Q: What surface does this nanobody cover on its target, a bacterial glutathione S-transferase family protein?

A: It covers helices and loops where both ends of the target chain meet a middle segment, mixing hydrophobic and charged side chains.

Q: Here are the sequences, numbered sequentially rather than by an antibody scheme.

Target: MKLYDNKMANSPRKVRMFMAEKNIDDIEMIEIDMMKGEHKTPEYRAIAPNSRIPALQLDDGTVIMESTAICRYLESLYPEPNLFGESPMEIASIEMWQARIYNELMIPLAMGFRHLHPAMSGLETQNKEYGEIQKNIGIKSLKYFNGVLSESKFVAGERYTFADIQMITTTDFFIGLNRLEIKDYPEIERHTALMSQRESFSA

Starting binder: QLQLVESGGGLVQAGGSMRLSCAASGSLRNYRIGWHRQAPGKQRELVAAIVLLFGNYDDSVKGRFTISRDNTKNTVYLQMNSLKVEDTAVYYCARGGSLSSREYQYWGQGTQVTVSS

This is the structural model for those sequences.
Amino acid sequence: MKLYDNKMANSPRKVRMFMAEKNIDDIEMIEIDMMKGEHKTPEYRAIAPNSRIPALQLDDGTVIMESTAICRYLESLYPEPNLFGESPMEIASIEMWQARIYNELMIPLAMGFRHLHPAMSGLETQNKEYGEIQKNIGIKSLKYFNGVLSESKFVAGERYTFADIQMITTTDFFIGLNRLEIKDYPEIERHTALMSQRESFSA
Amino acid sequence: QLQLVESGGGLVQAGGSMRLSCAASGSLRNYRIGWHRQAPGKQRELVAAIVLLFGNYDDSVKGRFTISRDNTKNTVYLQMNSLKVEDTAVYYCARGGSLSSREYQYWGQGTQVTVSS
Repeated sequence: MKLYDNKMANSPRKVRMFMAEKNIDDIEMIEIDMMKGEHKTPEYRAIAPNSRIPALQLDDGTVIMESTAICRYLESLYPEPNLFGESPMEIASIEMWQARIYNELMIPLAMGFRHLHPAMSGLETQNKEYGEIQKNIGIKSLKYFNGVLSESKFVAGERYTFADIQMITTTDFFIGLNRLEIKDYPEIERHTALMSQRESFSA
Repeated sequence: QLQLVESGGGLVQAGGSMRLSCAASGSLRNYRIGWHRQAPGKQRELVAAIVLLFGNYDDSVKGRFTISRDNTKNTVYLQMNSLKVEDTAVYYCARGGSLSSREYQYWGQGTQVTVSS
């Protein structure tokens, strides 16, 4: 199998962290240089029509896009340690939390960054008013998730799961890029420190 | 323990250019990296920081200095152009504990930059 990767992008980091937690080392890693536009070439679009990274290509040529879908597929092949839940309720809880973080936290913070940050002006048709609205939604969500983590050691409860991978890749990436201060969210800061103790943090 | 080693400092005439390098014994990929400087008798100040591929700069160096990185070499660079006598300092490379933290935990020994008139 081949994983098309970029070591500086948020979504591919989810798959690398997941693979590190499971000690998966038999997947060929292919770096796509997004700064040189390799993800937008006809060659890459033949693999990933949406020009997005990551993409997992199976040995038969089948391609799985979407970092969460890739991780779920890898869970079925490498079941230990379990990261997506065992009981129906645990499975639903992990999916709920990872999806809520993606939709309610990652997307608004990403839109704030893309529409407000000067470095994105050549890559994004920027709308500053929209960017401010999205950043404010992201700030409200940071406060909400800080509250969630004040009552739970890990995102989905008392053990490390994929919901933590979704949280750490979101907060570690987008807090600073939106010129926010992690110290204003002490339970998110605690969770970041907890995640940084794992070898997967550097994956 | 992570080791950071600065190089590329020395003597340069005002208006000249110089490139500093910070080589790391481990990955810099998922961490904030900052270049700091300390002039004689002054407090250490942040000059430039890089998060992923995005640089941020102190107003005193904006337009003259560029921070960049080469992840294949675990190295961060500071390109310094249009140097002024006021840029004379010891320059330090530092790594934070995460992308989101502005607290630097690992420091290099520093490299001297001297700008002569």

What are the comparisons based on?

A: Every structure and binding outcome here is computed, not measured. Each design is built on the best so far, called the reference, and compared with it.

Q: Does the binder substitution Y31R tighten or loosen the modelled complex?

A: It loosens it. In CDR1, Y31 rests against target F201 and hydrogen-bonds to target S202. The arginine variant has no reliable pose, but losing an aromatic partner for that phenylalanine is a plausible cost.

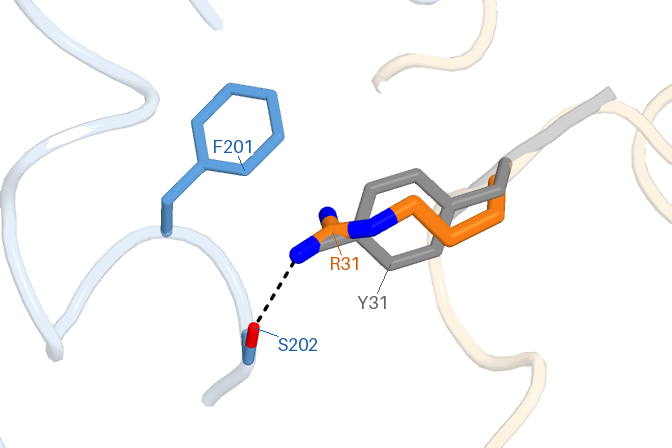
Y31R near target F201 and S202, with the old side chain gray, the new one orange and target residues blue. These views use one predicted model apiece and draw its polar contacts as dashes; some don't hold up in repeat predictions, and the text doesn't count them.

Q: Would L99Y make a stronger or weaker candidate?

A: Far weaker, the prediction suggests. L99 in CDR3 lies against target D172 and F173, its backbone hydrogen-bonded to the aspartate. Tyrosine cannot be placed with confidence and may be too bulky.

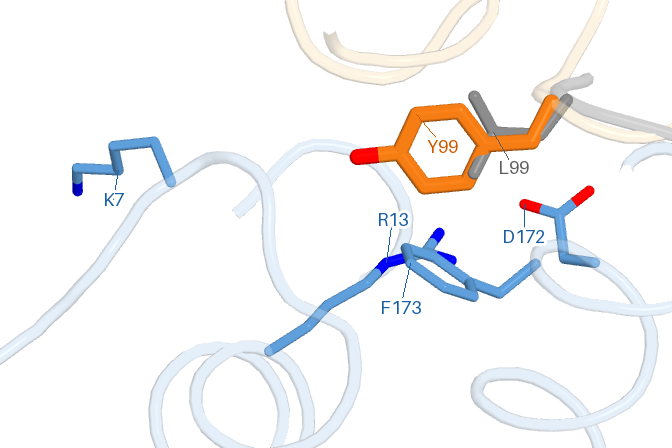
L99Y beside target R13, D172 and F173.

Q: Tell me if N30T compromises binding.

A: Yes, predicted binding suffers. N30 in CDR1 touches target R13 and hydrogen-bonds to the target backbone at F201 and A203. The new pose is uncertain, though shorter, branched threonine may not reach that backbone.

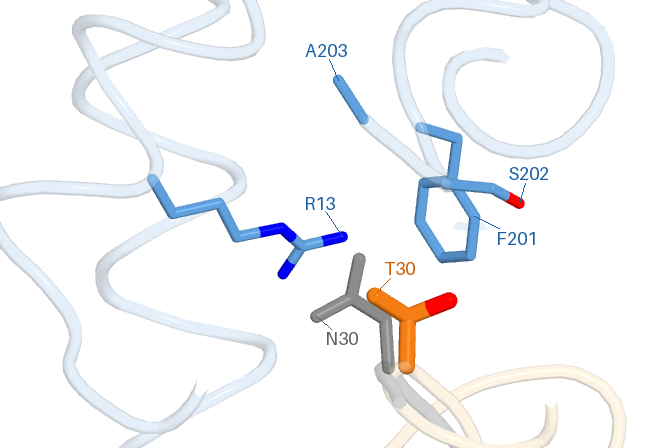
N30T near target R13, F201 and A203.

Q: Does N56D lose or gain affinity relative to the reference?

A: It gains predicted affinity and becomes the reference. Either residue at this CDR2 position only grazes target R179, while binder E103 gains a salt bridge to target K183. A negative charge near the arginine may help, though local contacts don't establish that.

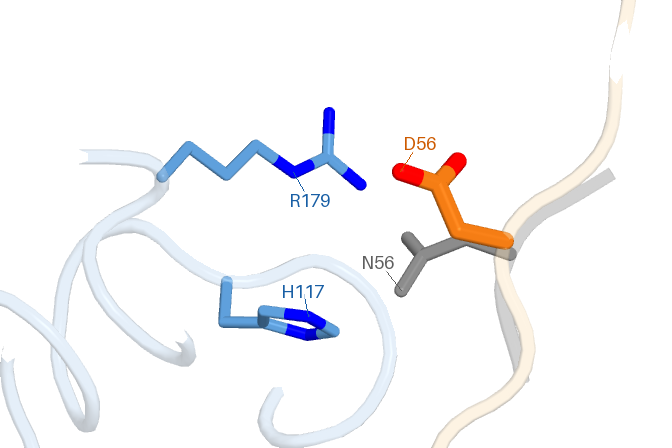
N56D with target H117 and R179.

Q: What does L53N do to the strength of the complex?

A: Nothing notable in the model, so leucine stays. L53 in CDR2 leans on target M8, whereas asparagine just brushes target M8 and M35. This hydrophobic contact apparently contributes little.

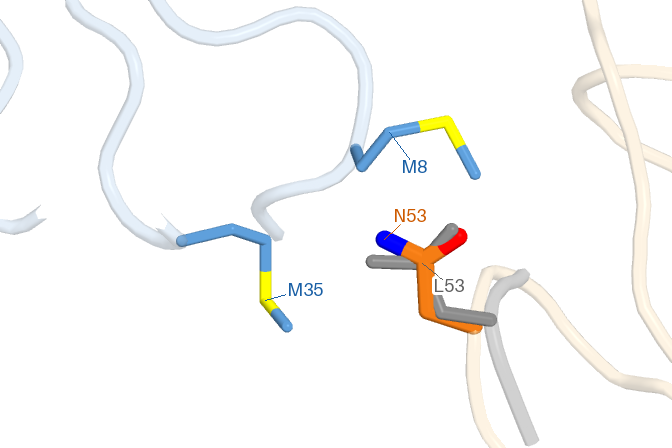
L53N beside target M8 and M35.

Q: Does F54V tighten or loosen the complex?

A: Neither; modelled binding is about the same, and F54 stays. Its CDR2 ring meets target F113, A119 and L177. Valine trades target A119 for H117 and keeps the others, suggesting a smaller hydrophobic group suffices.

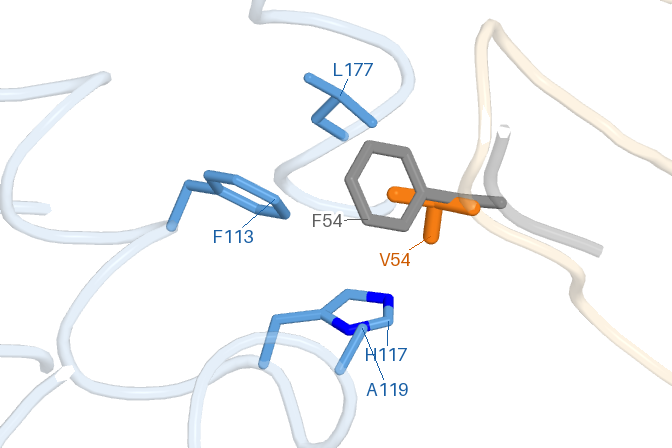
F54V among target F113, H117, A119 and L177.

Q: Would Y31S with L99H be a stronger or weaker candidate?

A: Much weaker, by prediction. The reference sets Y31 against target F201 and L99 against target D172 and F173; the variant has no dependable pose. Both substitutions could disrupt hydrophobic contact, and their effects can't be separated.

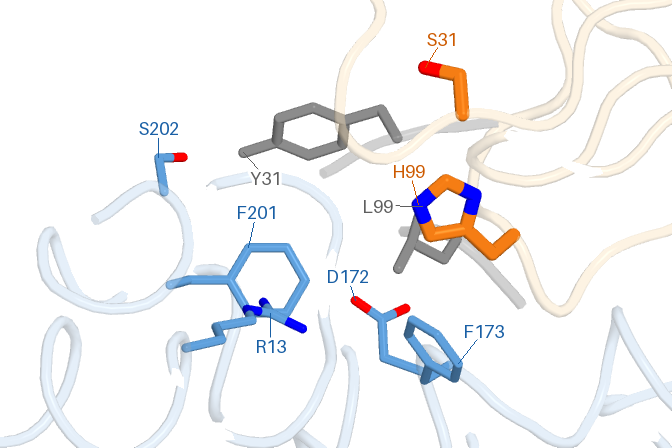
Y31S and L99H near target D172, F173 and F201.

Q: Tell me if L52F with S100Q compromises binding.

A: Yes, severely in the model. L52 in CDR2 touches target M8 and F173, while S100 in CDR3 hydrogen-bonds to target D172 through both backbone and side chain. Either larger replacement might crowd the interface, but no trustworthy pose shows how.

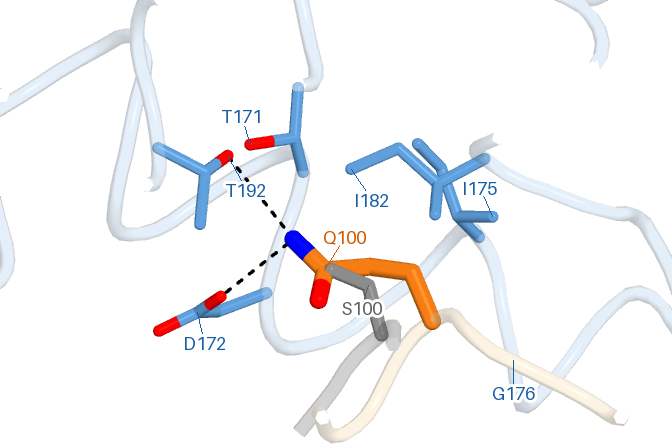
S100Q near target D172, I175 and I182.

Q: Does R29K lose or gain affinity?

A: It loses predicted affinity. R29 in CDR1 contacts target K7 and M8 and hydrogen-bonds to the target backbone at S202 and A203, despite sitting near positively charged target R16. Lysine keeps the likely repulsion without those contacts, and a new contact between binder V51 and target L177 apparently doesn't compensate.

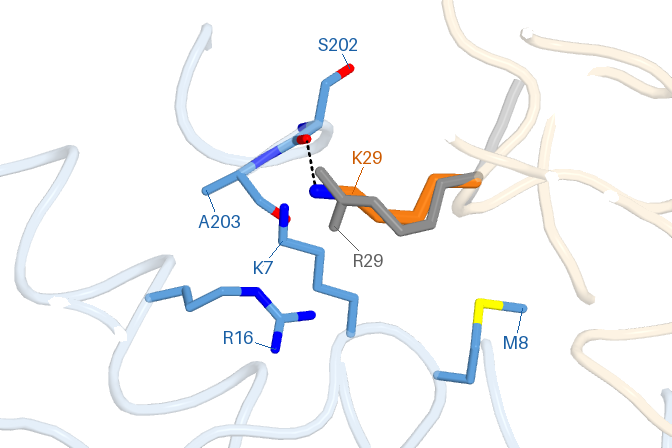
R29K with target K7, M8, R16, S202 and A203.

Q: What do R29Y and S98K together do to the complex?

A: They greatly weaken predicted binding. Besides putting R29's contacts at risk, they replace S98 in CDR3, which hydrogen-bonds to target D172 and touches target F201. With the pose unresolved, neither substitution can be singled out.

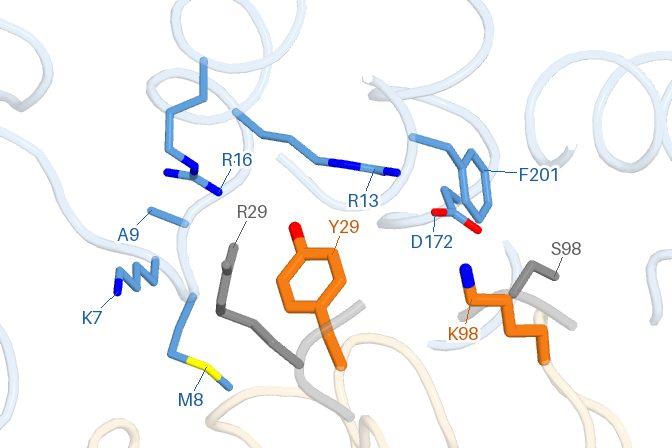
R29Y and S98K near target K7, R16, D172 and F201.

Q: Does Y31N tighten or loosen the modelled complex?

A: It loosens it. Tyrosine's contact with target F201 disappears, and asparagine finds no lasting partner. As with Y31R, the ring seems to be what is missed.

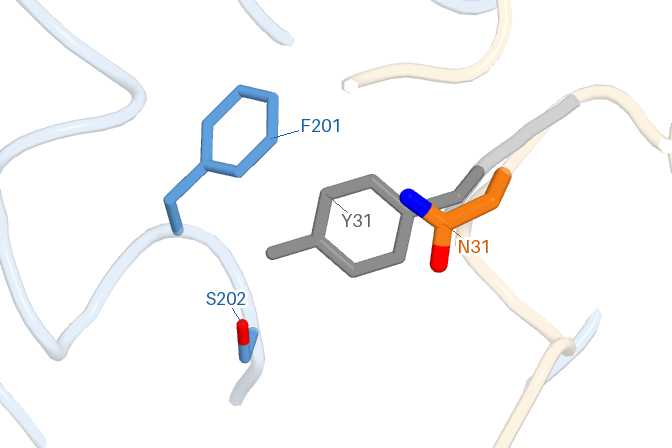
Y31N beside target F201 and S202.

Q: Would E103Q make a stronger or weaker candidate?

A: Weaker, it seems from the model. E103 in CDR3 forms a salt bridge with target K183, while neutral glutamine makes no persistent contact. That attraction probably outweighs repulsion from nearby target E189.

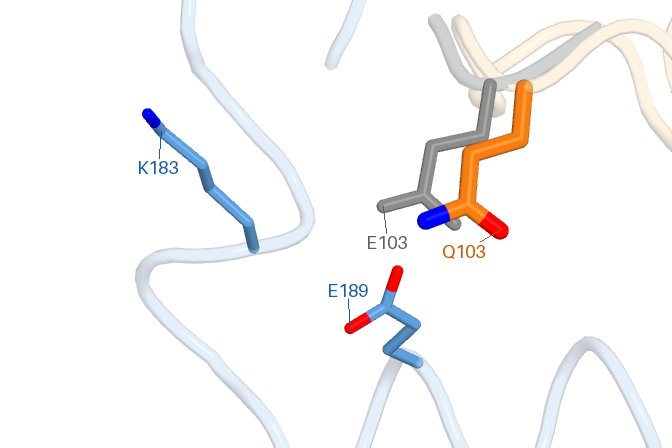
E103Q with target K183 and E189.

Q: Tell me if G97R with L99M compromises binding.

A: No, predicted binding is intact, though no better, so the reference stands. Binder position 97 only skims target S196 and F201 either way. Methionine preserves leucine's contacts with target D172 and F173, including the backbone hydrogen bond, perhaps because a flexible chain fits where rings struggle.

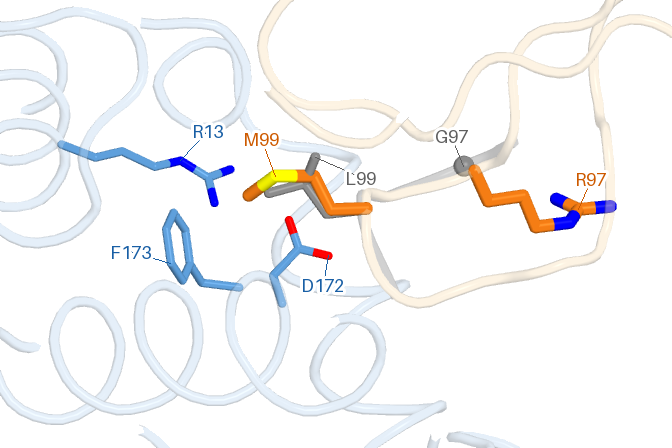
G97R and L99M with target R13, D172 and F173.

Q: Does N30H lose or gain affinity?

A: Neither, as computed, and N30 stays. Histidine retains the contact with target R13 and the bond to target A203, losing the bond to target F201 but touching target S202. It may reach the target backbone more readily than threonine.

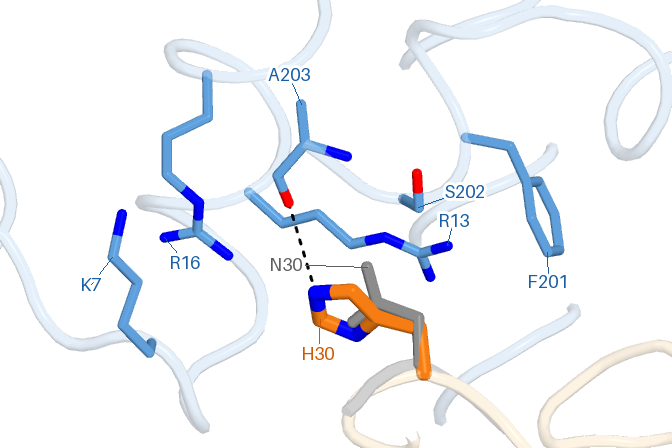
N30H near target R13, F201, S202 and A203.

Q: What does R29I do to the strength of the complex?

A: It greatly strengthens the modelled complex and is carried forward. Isoleucine keeps the contacts with target K7 and M8 without placing a positive charge beside target R16. That relief seems to outweigh losing arginine's hydrogen bonds and some CDR3 contact with target E181 and I182.

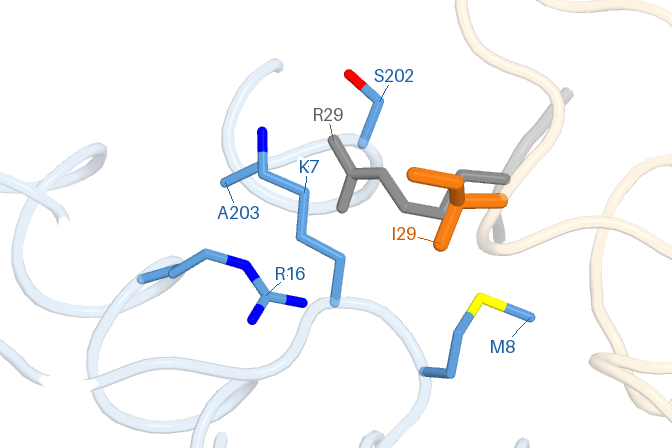
R29I beside target K7, M8 and R16.

Q: Does R102E tighten or loosen the modelled complex?

A: It loosens it sharply. R102 in CDR3 forms a salt bridge with target E181 and hydrogen-bonds to the backbone of target L180. Glutamate loses both and brings like charges together, a likely cause. The bridge from binder E103 to target K183 also disappears.

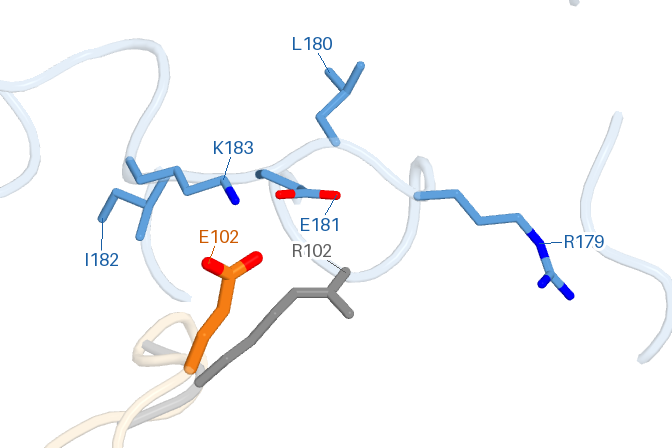
R102E near target L180, E181 and K183.

Q: Would L52V with G96A be a stronger or weaker candidate?

A: Stronger by prediction, and both enter the reference. Valine keeps leucine's contacts with target M8, F173 and L177, while position 96 in CDR3 has no stable partner before or after. Binder S98 regains its hydrogen bond to target D172, and binder N30 loses its bond to target A203. The contacts don't reveal which substitution helps.

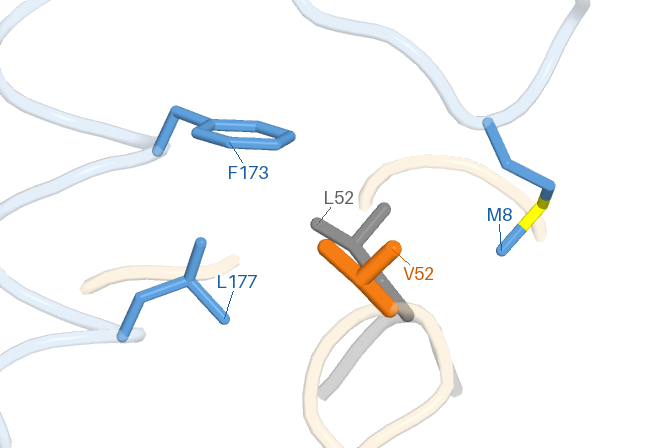
L52V among target M8, F173 and L177.

Q: Tell me if S100T compromises binding.

A: Yes, predicted binding falls steeply. Threonine keeps the backbone hydrogen bond to target D172 but loses serine's side-chain bond, and shifts from target I175 to I182. Its extra methyl may misalign the hydroxyl. Several hydrophobic contacts elsewhere vanish too, despite new hydrogen bonds from binder N30.

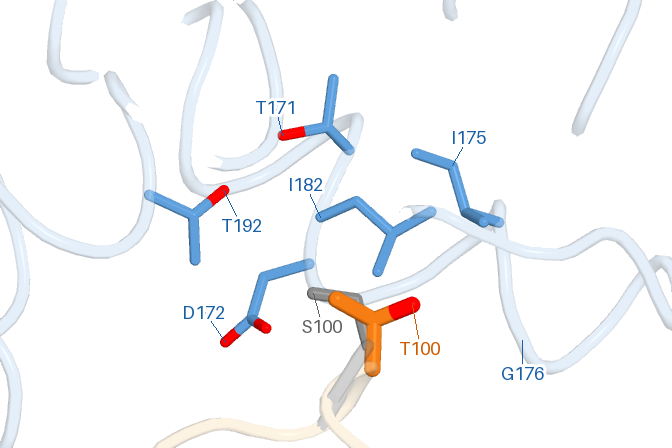
S100T near target D172, I175 and I182.

Q: Which design ranks best overall?

A: The one carrying R29I, L52V, N56D and G96A, predicted to bind far better than the start. Its interface is confidently modelled and includes a salt bridge from binder D56 to target R179.

Its sequence: QLQLVESGGGLVQAGGSMRLSCAASGSLINYRIGWHRQAPGKQRELVAAIVVLFGDYDDSVKGRFTISRDNTKNTVYLQMNSLKVEDTAVYYCARAGSLSSREYQYWGQGTQVTVSS

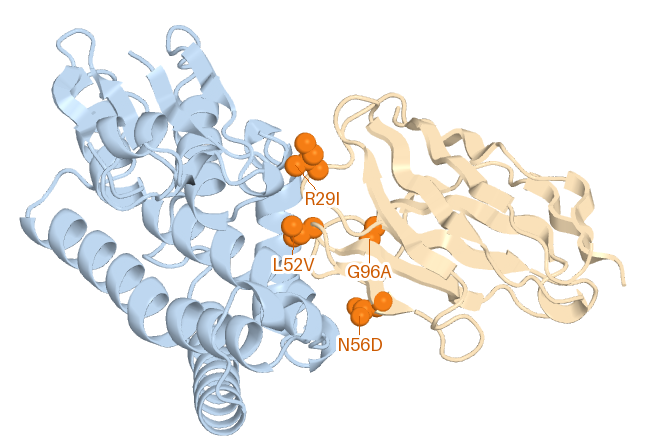
The final complex, with the target pale blue, the binder pale orange and side chains changed from the start as orange spheres.

Q: What does this target want from a binder?

A: The predictions favor a CDR3 that holds target D172 with serines at 98 and 100, with leucine or methionine between them against target F173. They also favor complementary charges: binder D56, R102 and E103 opposite target R179, E181 and K183.

In CDR1, they favor isoleucine at 29, asparagine or histidine at 30, and tyrosine at 31 against target F201. CDR2 covers hydrophobic surface more forgivingly, accepting valine at 52 or 54 and asparagine at 53.

They disfavor positive charge at binder position 29, threonine at 30, losing the ring at 31, a ring at 99, enlarging S100, reversing the charge at 102 and neutralizing it at 103.